# Side-chain changes in a minibinder against desulfoferrodoxin

The binder covers an exposed strand edge and the neighbouring strands and loops of its target, desulfoferrodoxin from Bacillota. The third strand of the 64-residue minibinder pairs with that edge, and its second helix lies on an adjacent nonpolar patch. All structures and outcomes here are predictions from a structural model, unverified by measurement.

Target sequence: MKFYICPESQTVVEVVAGQPAPLTCDGKPMEELVPNSTNAAVEKHMPVLSAENGVLKVCVGEVEHPSIEKHWIPFVAVKAGDLVLRRSINATEKPEAIFPLGDFKGEVEVYAWCNLHGIWKATITL

Starting binder sequence: QDLEELIEEYREIFDEVYYFYEGGRYWLVMYRDDDGNYEEFVVEAKNMDILLETLRELYRYLVL

Backbone model:
Amino acid sequence: MKFYICPESQTVVEVVAGQPAPLTCDGKPMEELVPNSTNAAVEKHMPVLSAENGVLKVCVGEVEHPSIEKHWIPFVAVKAGDLVLRRSINATEKPEAIFPLGDFKGEVEVYAWCNLHGIWKATITL
Amino acid sequence: QDLEELIEEYREIFDEVYYFYEGGRYWLVMYRDDDGNYEEFVVEAKNMDILLETLRELYRYLVL
């Protein structure tokens, strides 16, 4: 999955299909959110993944990430082949989620965006 | 259970439920306001059977 951000507004978009023209916000280029590229605490940002009976559990991270309005995990997204799921997380919630994947076999990609410290990607093979 | 029945079940727990086909994929986008906390769930798949199976299982976790 590919994500872009408008740094001033903190608007995050995903390119769902096609080859986009250059993305802009307020007449400026949007920036690509490159996973795992931010110099910040890995133990708080890397998604921790487990799967049992076709259900993926996600927790961000091994050490619990802050959950306050100025510093939280606004969403978690999952790609399992042709299946994509995304859910929002409120600023005061623990940054955890569950995703039913059925009988999917293969690589599952999980993305978590921290509003201060970029996007973080982990994978699990089922 | 068919897609229309699943959508009606989701509308019992979400304030808005949108179904559409776009970008070669099937989408269900769901939104609710729980005491000023906006919740969004998005499920997309290339295959309707995968979408339906996923929505059936997800519903079980949402009503627990």
């Amino acid at each position: 999955m590919k994500f872009y951000i408008c740094p001033e507004s903190q608007t995050v978009v995903e390119v769902v299909a096609g080859q986009p023209a250059p993305l802009t916000c307020d007449g400026k280029p949007m920036e690509e959110l490159v996973p795992n590229s931010t110099n910040a605490a890995v133990e708080k940002h890397m998604p921790v993944l487990s799967a049992e009976n076709g259900v993926l559990k996600v927790c961000v991270g091994e050490v619990e990430h802050p959950s306050i309005e100025k510093h939280w995990i606004p969403f978690v997204a999952v790609k399992a082949g042709d299946l994509v799921l995304r859910r929002s997380i409120n600023a005061t919630e623990k940054p955890e989620a569950i995703f039913p994947l059925g009988d999917f076999k293969g690589e599952v990609e999980v993305y978590a965006w921290c509003n201060l410290h970029g996007i973080w990607k982990a994978t699990i093979t089922l | 259970q068919d897609l229309e029945e699943l959508i009606e079940e989701y509308r019992e727990i979400f304030d808005e439920v949108y179904y559409f086909y776009e970008g070669g994929r099937y989408w269900l986008v769901m939104y609710r306001d729980d005491d000023g906390n906006y919740e969004e769930f998005v499920v997309e798949a290339k295959n309707m059977d995968i979408l339906l199976e996923t929505l059936r299982e997800l519903y079980r976790y949402l009503v627990l």

Each mutant is compared with the parent sequence, meaning the best design up to that point.

## Lysine 46 to glutamate

With lysine 46 changed to glutamate, interaction with the target is predicted to be strongly disfavoured. In the parent sequence, loop residue Lys46 rests against target Asp82 and shares a backbone hydrogen bond with it. The mutant has no reliable bound structure, plausibly because it brings two negative charges together.

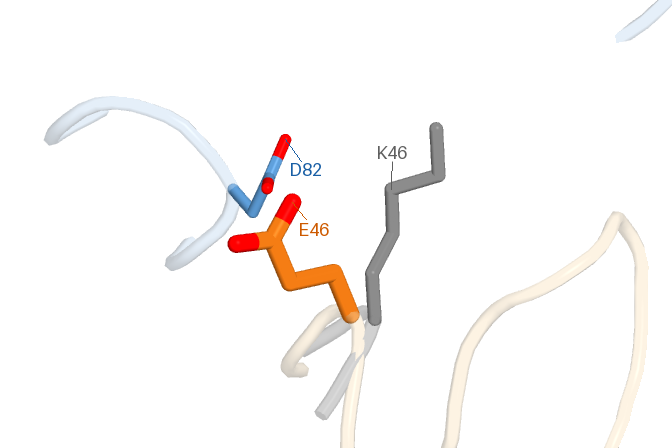
Lysine 46 to glutamate, overlaid on the parent pose beside target Asp82, with the old side chain gray, the new one orange and the target blue. Here and below, any dashes link polar atoms that lie close in one sampled model; the description keeps to bonds found in a majority of the models.

## Tyrosine 38 to phenylalanine, glutamate 39 to alanine, leucine 58 to tyrosine

If these three changes are made, predicted binding drops sharply. Binder Tyr38 grazes target Ser88 and Asn90, Glu39 lies near target Glu93, and helical Leu58 sits on target Pro100. Removing a like charge should help, so crowding by tyrosine 58 is one suspect, but the mutant yields no dependable complex to examine.

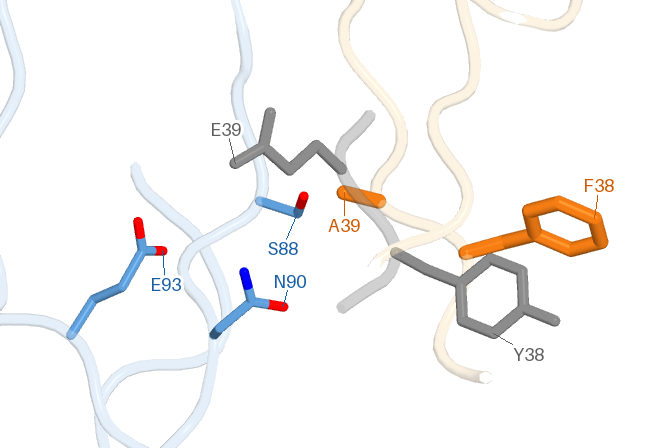
Glutamate 39 to alanine and tyrosine 38 to phenylalanine, overlaid on the parent pose near target Ser88, Asn90 and Glu93.

## Phenylalanine 41 to tyrosine, lysine 46 to tyrosine

For this pair, the direction of predicted binding is steeply downward. Binder Phe41, on the pairing strand, lies against target Arg87 and gains a hydroxyl, while position 46 loses its positive charge beside target Asp82. Either change could explain why the mutant cannot be placed with confidence.

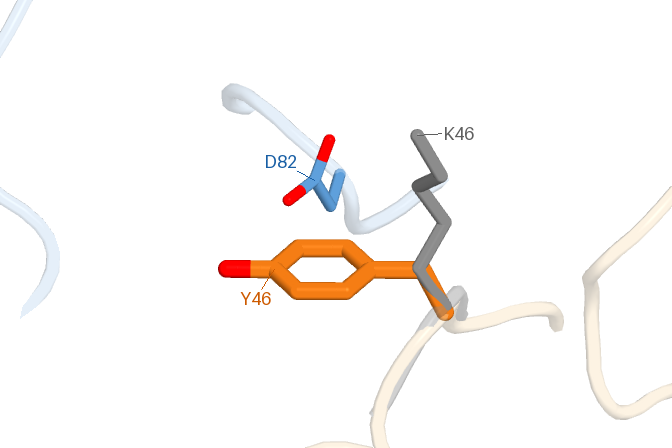
Lysine 46 to tyrosine, overlaid on the parent pose beside target Asp82.

## Asparagine 37 to lysine, glutamate 44 to arginine, arginine 60 to aspartate

The net result of these changes is poorer predicted binding. The binder adopts a different pose, in which position 37 trades contact with target Asn90 for a hydrogen bond to Ser88 and a salt bridge to Glu93. Binder Arg44 forms a salt bridge with target Asp82 and touches Leu83, but loses the backbone pairing with Val84. Position 60 makes no steady contact in either design. The new salt bridges apparently do not compensate for the disturbed strand pairing.

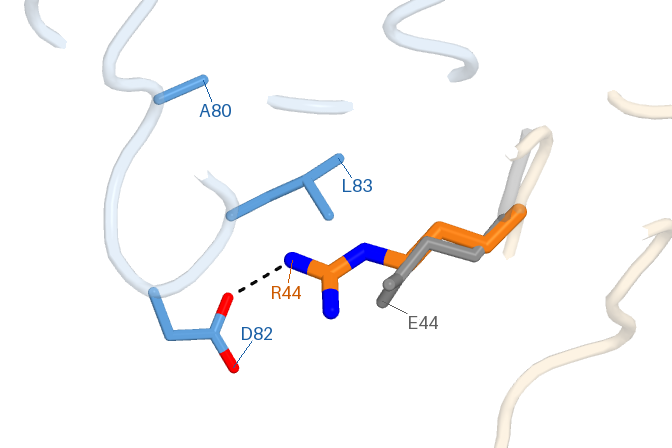
Glutamate 44 to arginine near target Ala80, Asp82 and Leu83, with the parent binder overlaid on the new pose.

## Glutamate 44 to phenylalanine, alanine 45 to arginine, threonine 54 to methionine

Placed in the parent sequence, these changes shift predicted binding very unfavourably. Binder Glu44 pairs with target Val84, Ala45 brushes target Asp82 and Leu83, and helical Thr54 also meets Leu83. No credible complex emerges, perhaps because the longer side chains at 45 and 54 crowd that leucine.

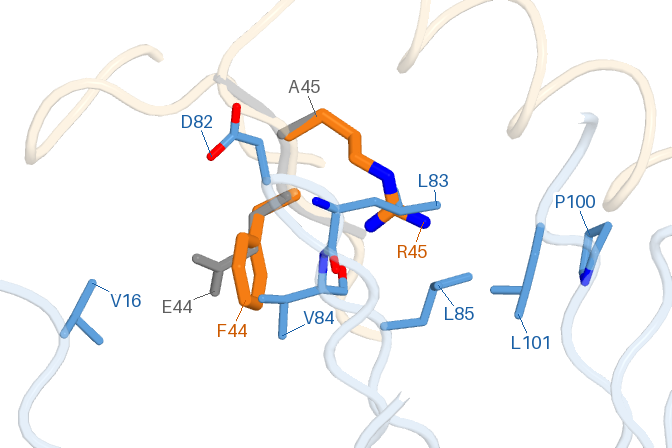
Glutamate 44 to phenylalanine and alanine 45 to arginine, overlaid on the parent pose among target residues including Val16, Asp82, Leu83 and Val84.

## Asparagine 47 to serine, glutamate 57 to leucine

With these two changes, interaction with the target is predicted to be favoured. Binder loop position 47 makes no lasting contact before or after. Leu57 rests on target Pro100 as the glutamate did, and a nonpolar side chain probably suits that ring better. A like-charge approach between binder Glu53 and target Asp103 also disappears. The two changes cannot be credited separately, and both enter the parent sequence.

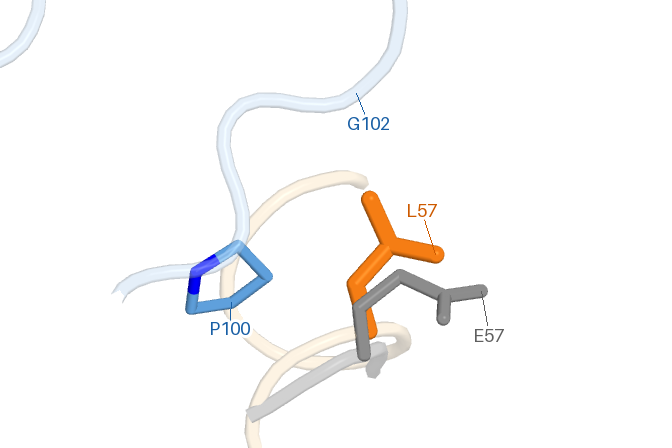
Glutamate 57 to leucine beside target Pro100 and Gly102.

## Alanine 45 to lysine

If alanine 45 becomes lysine, predicted binding falls steeply. The alanine only skims target Asp82 and Leu83. Although lysine might pair with the aspartate, the mutant finds no reliable pose, suggesting that this end of the strand has little room for a long side chain.

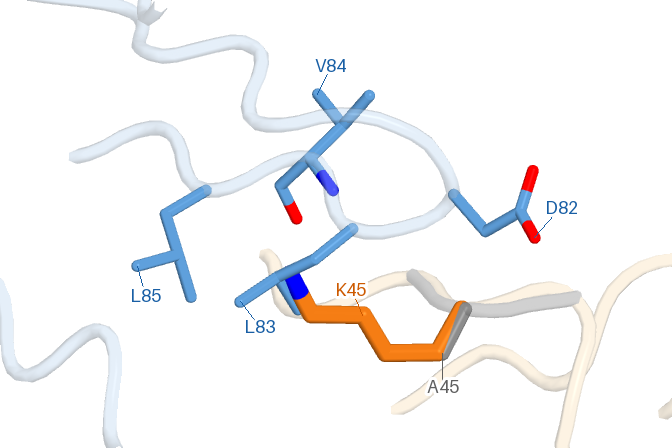
Alanine 45 to lysine, overlaid on the parent pose along target Asp82 to Leu85.

## Arginine 25 to alanine, phenylalanine 41 to isoleucine, leucine 57 to arginine

For this combination, predicted binding moves sharply downward. Binder Arg25, on the second strand, hydrogen-bonds to the backbone of target Val16, Phe41 contacts target Arg87 and Phe99, and Leu57 covers target Pro100. The lost donor, the lost ring and the new charge on the nonpolar patch could each contribute to the absence of a dependable complex.

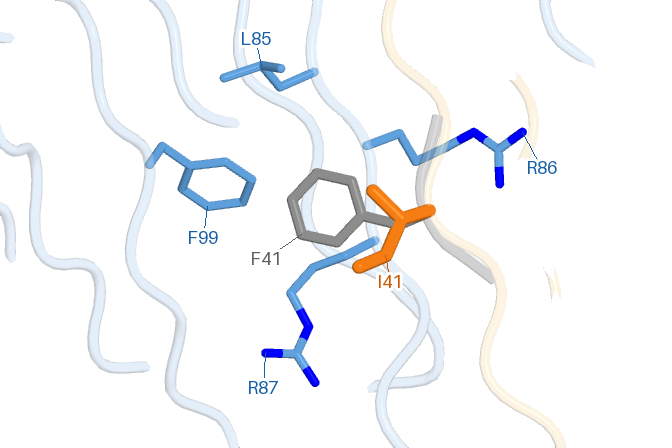
Phenylalanine 41 to isoleucine, overlaid on the parent pose near target Leu85, Arg86, Arg87 and Phe99.

## Glutamate 44 to tyrosine

The result of changing glutamate 44 to tyrosine is improved predicted binding. The glutamate sits near the like charge of target Glu14. Tyrosine instead hydrogen-bonds to Glu14 and lies across target Glu14, Val16 and Val84, keeping the backbone pairing with Val84. Exchanging repulsion for a hydrogen bond and packing probably explains the gain.

Elsewhere, binder Phe41 gains contact with target Leu85 and Ala45 settles onto target Leu83, while Lys46 loses its backbone bond to target Asp82. Tyr44 is carried forward.

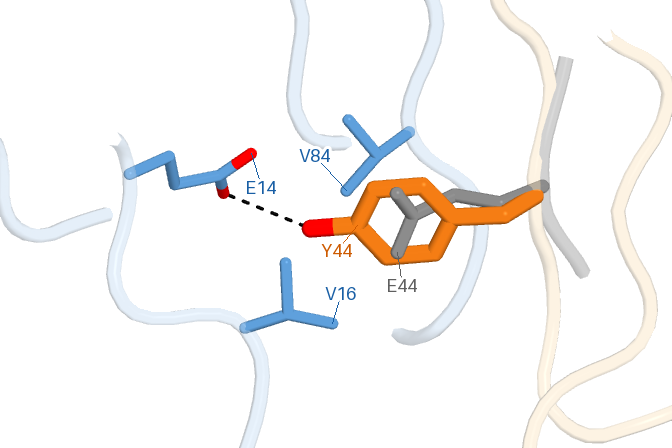
Glutamate 44 to tyrosine with target Glu14, Val16 and Val84.

## Phenylalanine 41 to alanine

Introduced into the parent sequence, phenylalanine 41 to alanine causes a large unfavourable shift in predicted binding. The ring spans target Leu85, Arg87 and Phe99, which a methyl group cannot do. Without it no convincing pose remains, suggesting that the ring anchors the strand.

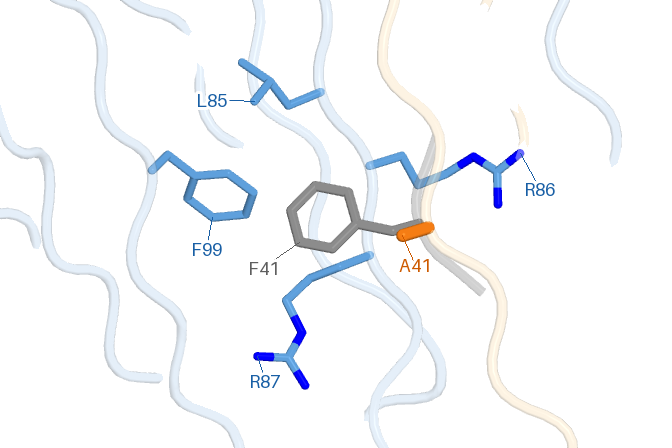
Phenylalanine 41 to alanine, overlaid on the parent pose near target Leu85, Arg86, Arg87 and Phe99.

## Arginine 25 to phenylalanine, tyrosine 38 to phenylalanine

With these changes, interaction with the target is predicted to be essentially unaffected. Binder position 25 loses its hydrogen bond to target Val16 but still leans on that residue, and position 38 stays at the fringe of target Ser88 and Asn90. Neither the hydrogen bond nor the tyrosine hydroxyl appears essential. The parent sequence is retained.

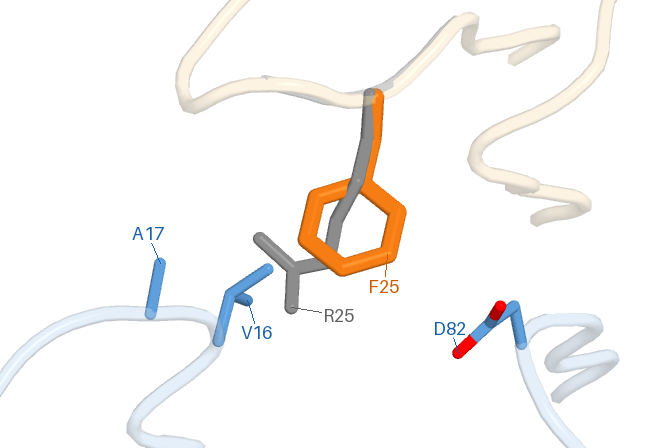
Arginine 25 to phenylalanine near target Val16, Ala17 and Asp82.

## Arginine 25 to glutamate, phenylalanine 41 to tyrosine, leucine 58 to proline

If these changes are made together, predicted binding goes down markedly. The mutant, which has no trustworthy pose, puts an acid by target Val16 and adds a hydroxyl to the ring that meets target Leu85, Arg87 and Phe99. Proline may also distort the binder helix where it contacts target Pro100. Their individual effects are unresolved.

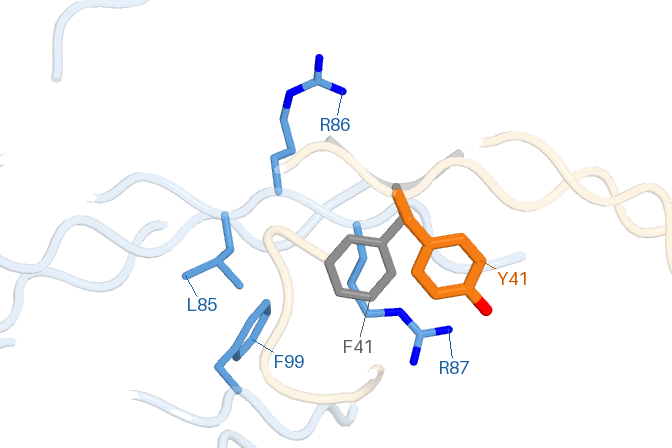
Phenylalanine 41 to tyrosine, overlaid on the parent pose near target Leu85, Arg86, Arg87 and Phe99.

## Valine 42 to asparagine

For valine 42 to asparagine, the direction of predicted binding is downward. Both residues touch target Arg86 and pair with its backbone, so the contacts do not explain the loss. Valine's greater preference for strands is a possible reason.

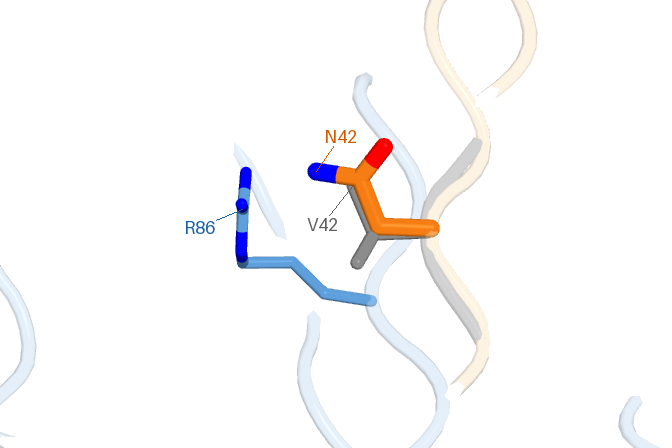
Valine 42 to asparagine beside target Arg86.

## Tyrosine 38 to asparagine, tyrosine 44 to phenylalanine, lysine 46 to arginine

The overall result of these changes is much poorer predicted binding. Binder Phe44 lacks the hydroxyl that bonds to target Glu14, Asn38 may weaken the strand, and Arg46 keeps the charge beside target Asp82 but changes its shape. The mutant gives no reliable complex, and no single cause can be assigned.

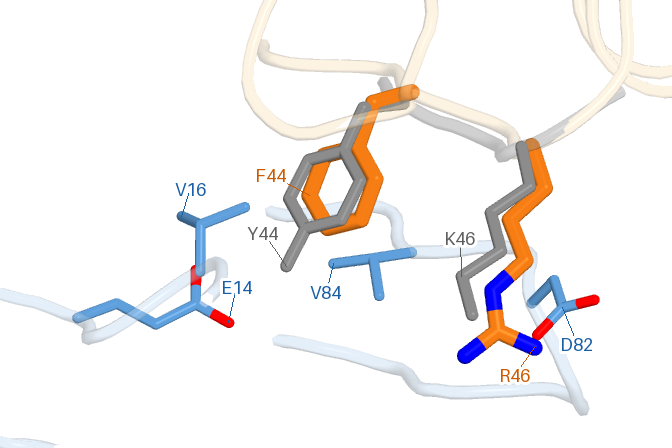
Tyrosine 44 to phenylalanine and lysine 46 to arginine, overlaid on the parent pose near target Glu14, Val16, Asp82 and Val84.

## Glutamate 39 to aspartate, alanine 45 to leucine, threonine 54 to glutamate

In the parent sequence, these changes shift predicted binding strongly for the worse. Binder Asp39 retains the negative charge near target Glu93. Ala45 and Thr54 both contact target Leu83, so added bulk at one and charge at the other may be why no well-defined pose is found.

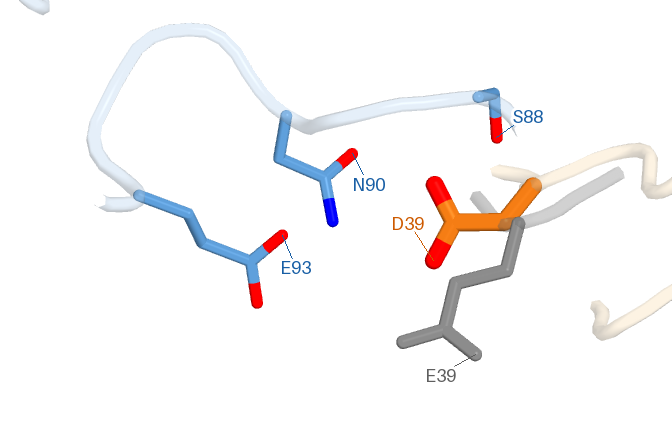
Glutamate 39 to aspartate, overlaid on the parent pose near target Ser88, Asn90 and Glu93.

## Tryptophan 27 to phenylalanine, asparagine 37 to leucine, tyrosine 61 to leucine

With these three changes, interaction with the target is expected to be favoured. Each binder position keeps its target partners: Val16 for Phe27, Asn90 for Leu37, and Val55, Ile98 and Pro100 for Leu61. Binder Tyr38 also gains a backbone hydrogen bond to target Asn90. That bond, or a better fit of wholly nonpolar side chains, may account for the gain, though no change is isolated. All three are kept.

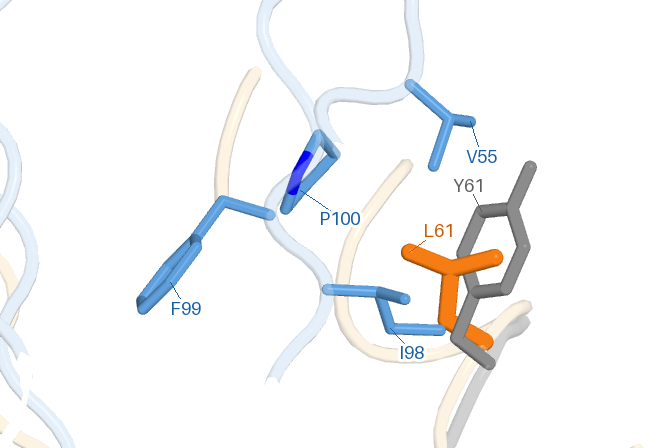
Tyrosine 61 to leucine with target Val55, Ile98, Phe99 and Pro100.

## The final design

The best design combines tryptophan 27 to phenylalanine, asparagine 37 to leucine, glutamate 44 to tyrosine, asparagine 47 to serine, glutamate 57 to leucine and tyrosine 61 to leucine. It is predicted to bind far better than the starting design, with a confidently modelled interface.

Final binder sequence: QDLEELIEEYREIFDEVYYFYEGGRYFLVMYRDDDGLYEEFVVYAKSMDILLETLRLLYRLLVL

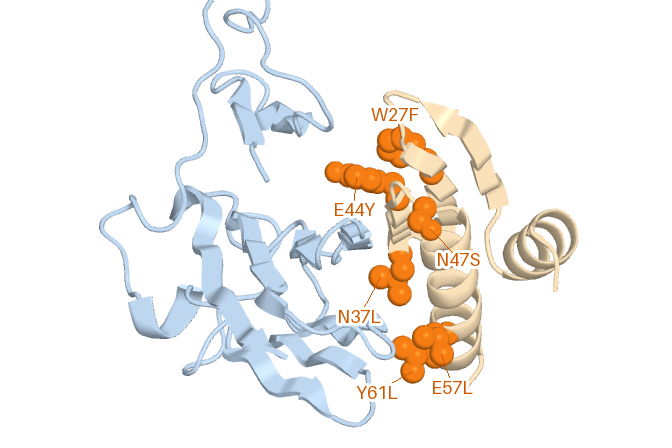
The final complex, with the target pale blue, the binder pale orange and side chains that differ from the start as orange spheres.

## What this target wants from a binder

The predictions favour a strand whose positions 40, 42 and 44 pair with the backbone of target Ser88, Arg86 and Val84, with binder Glu40 adding a salt bridge to Arg86. Single changes support phenylalanine at 41, strand-forming valine at 42, tyrosine at 44 facing target Glu14, a small residue at 45, and lysine over glutamate at 46.

With support only from combined changes, they also favour leucines at binder positions 57, 58 and 61 over the patch around target Pro100, and nonpolar residues at 27 and 37. Positions 25 and 38 tolerate phenylalanine.

The predictions disfavour acids beside target Glu14 or Asp82, long side chains near target Leu83, removal of the ring at binder position 41, and salt bridges gained at the expense of strand pairing.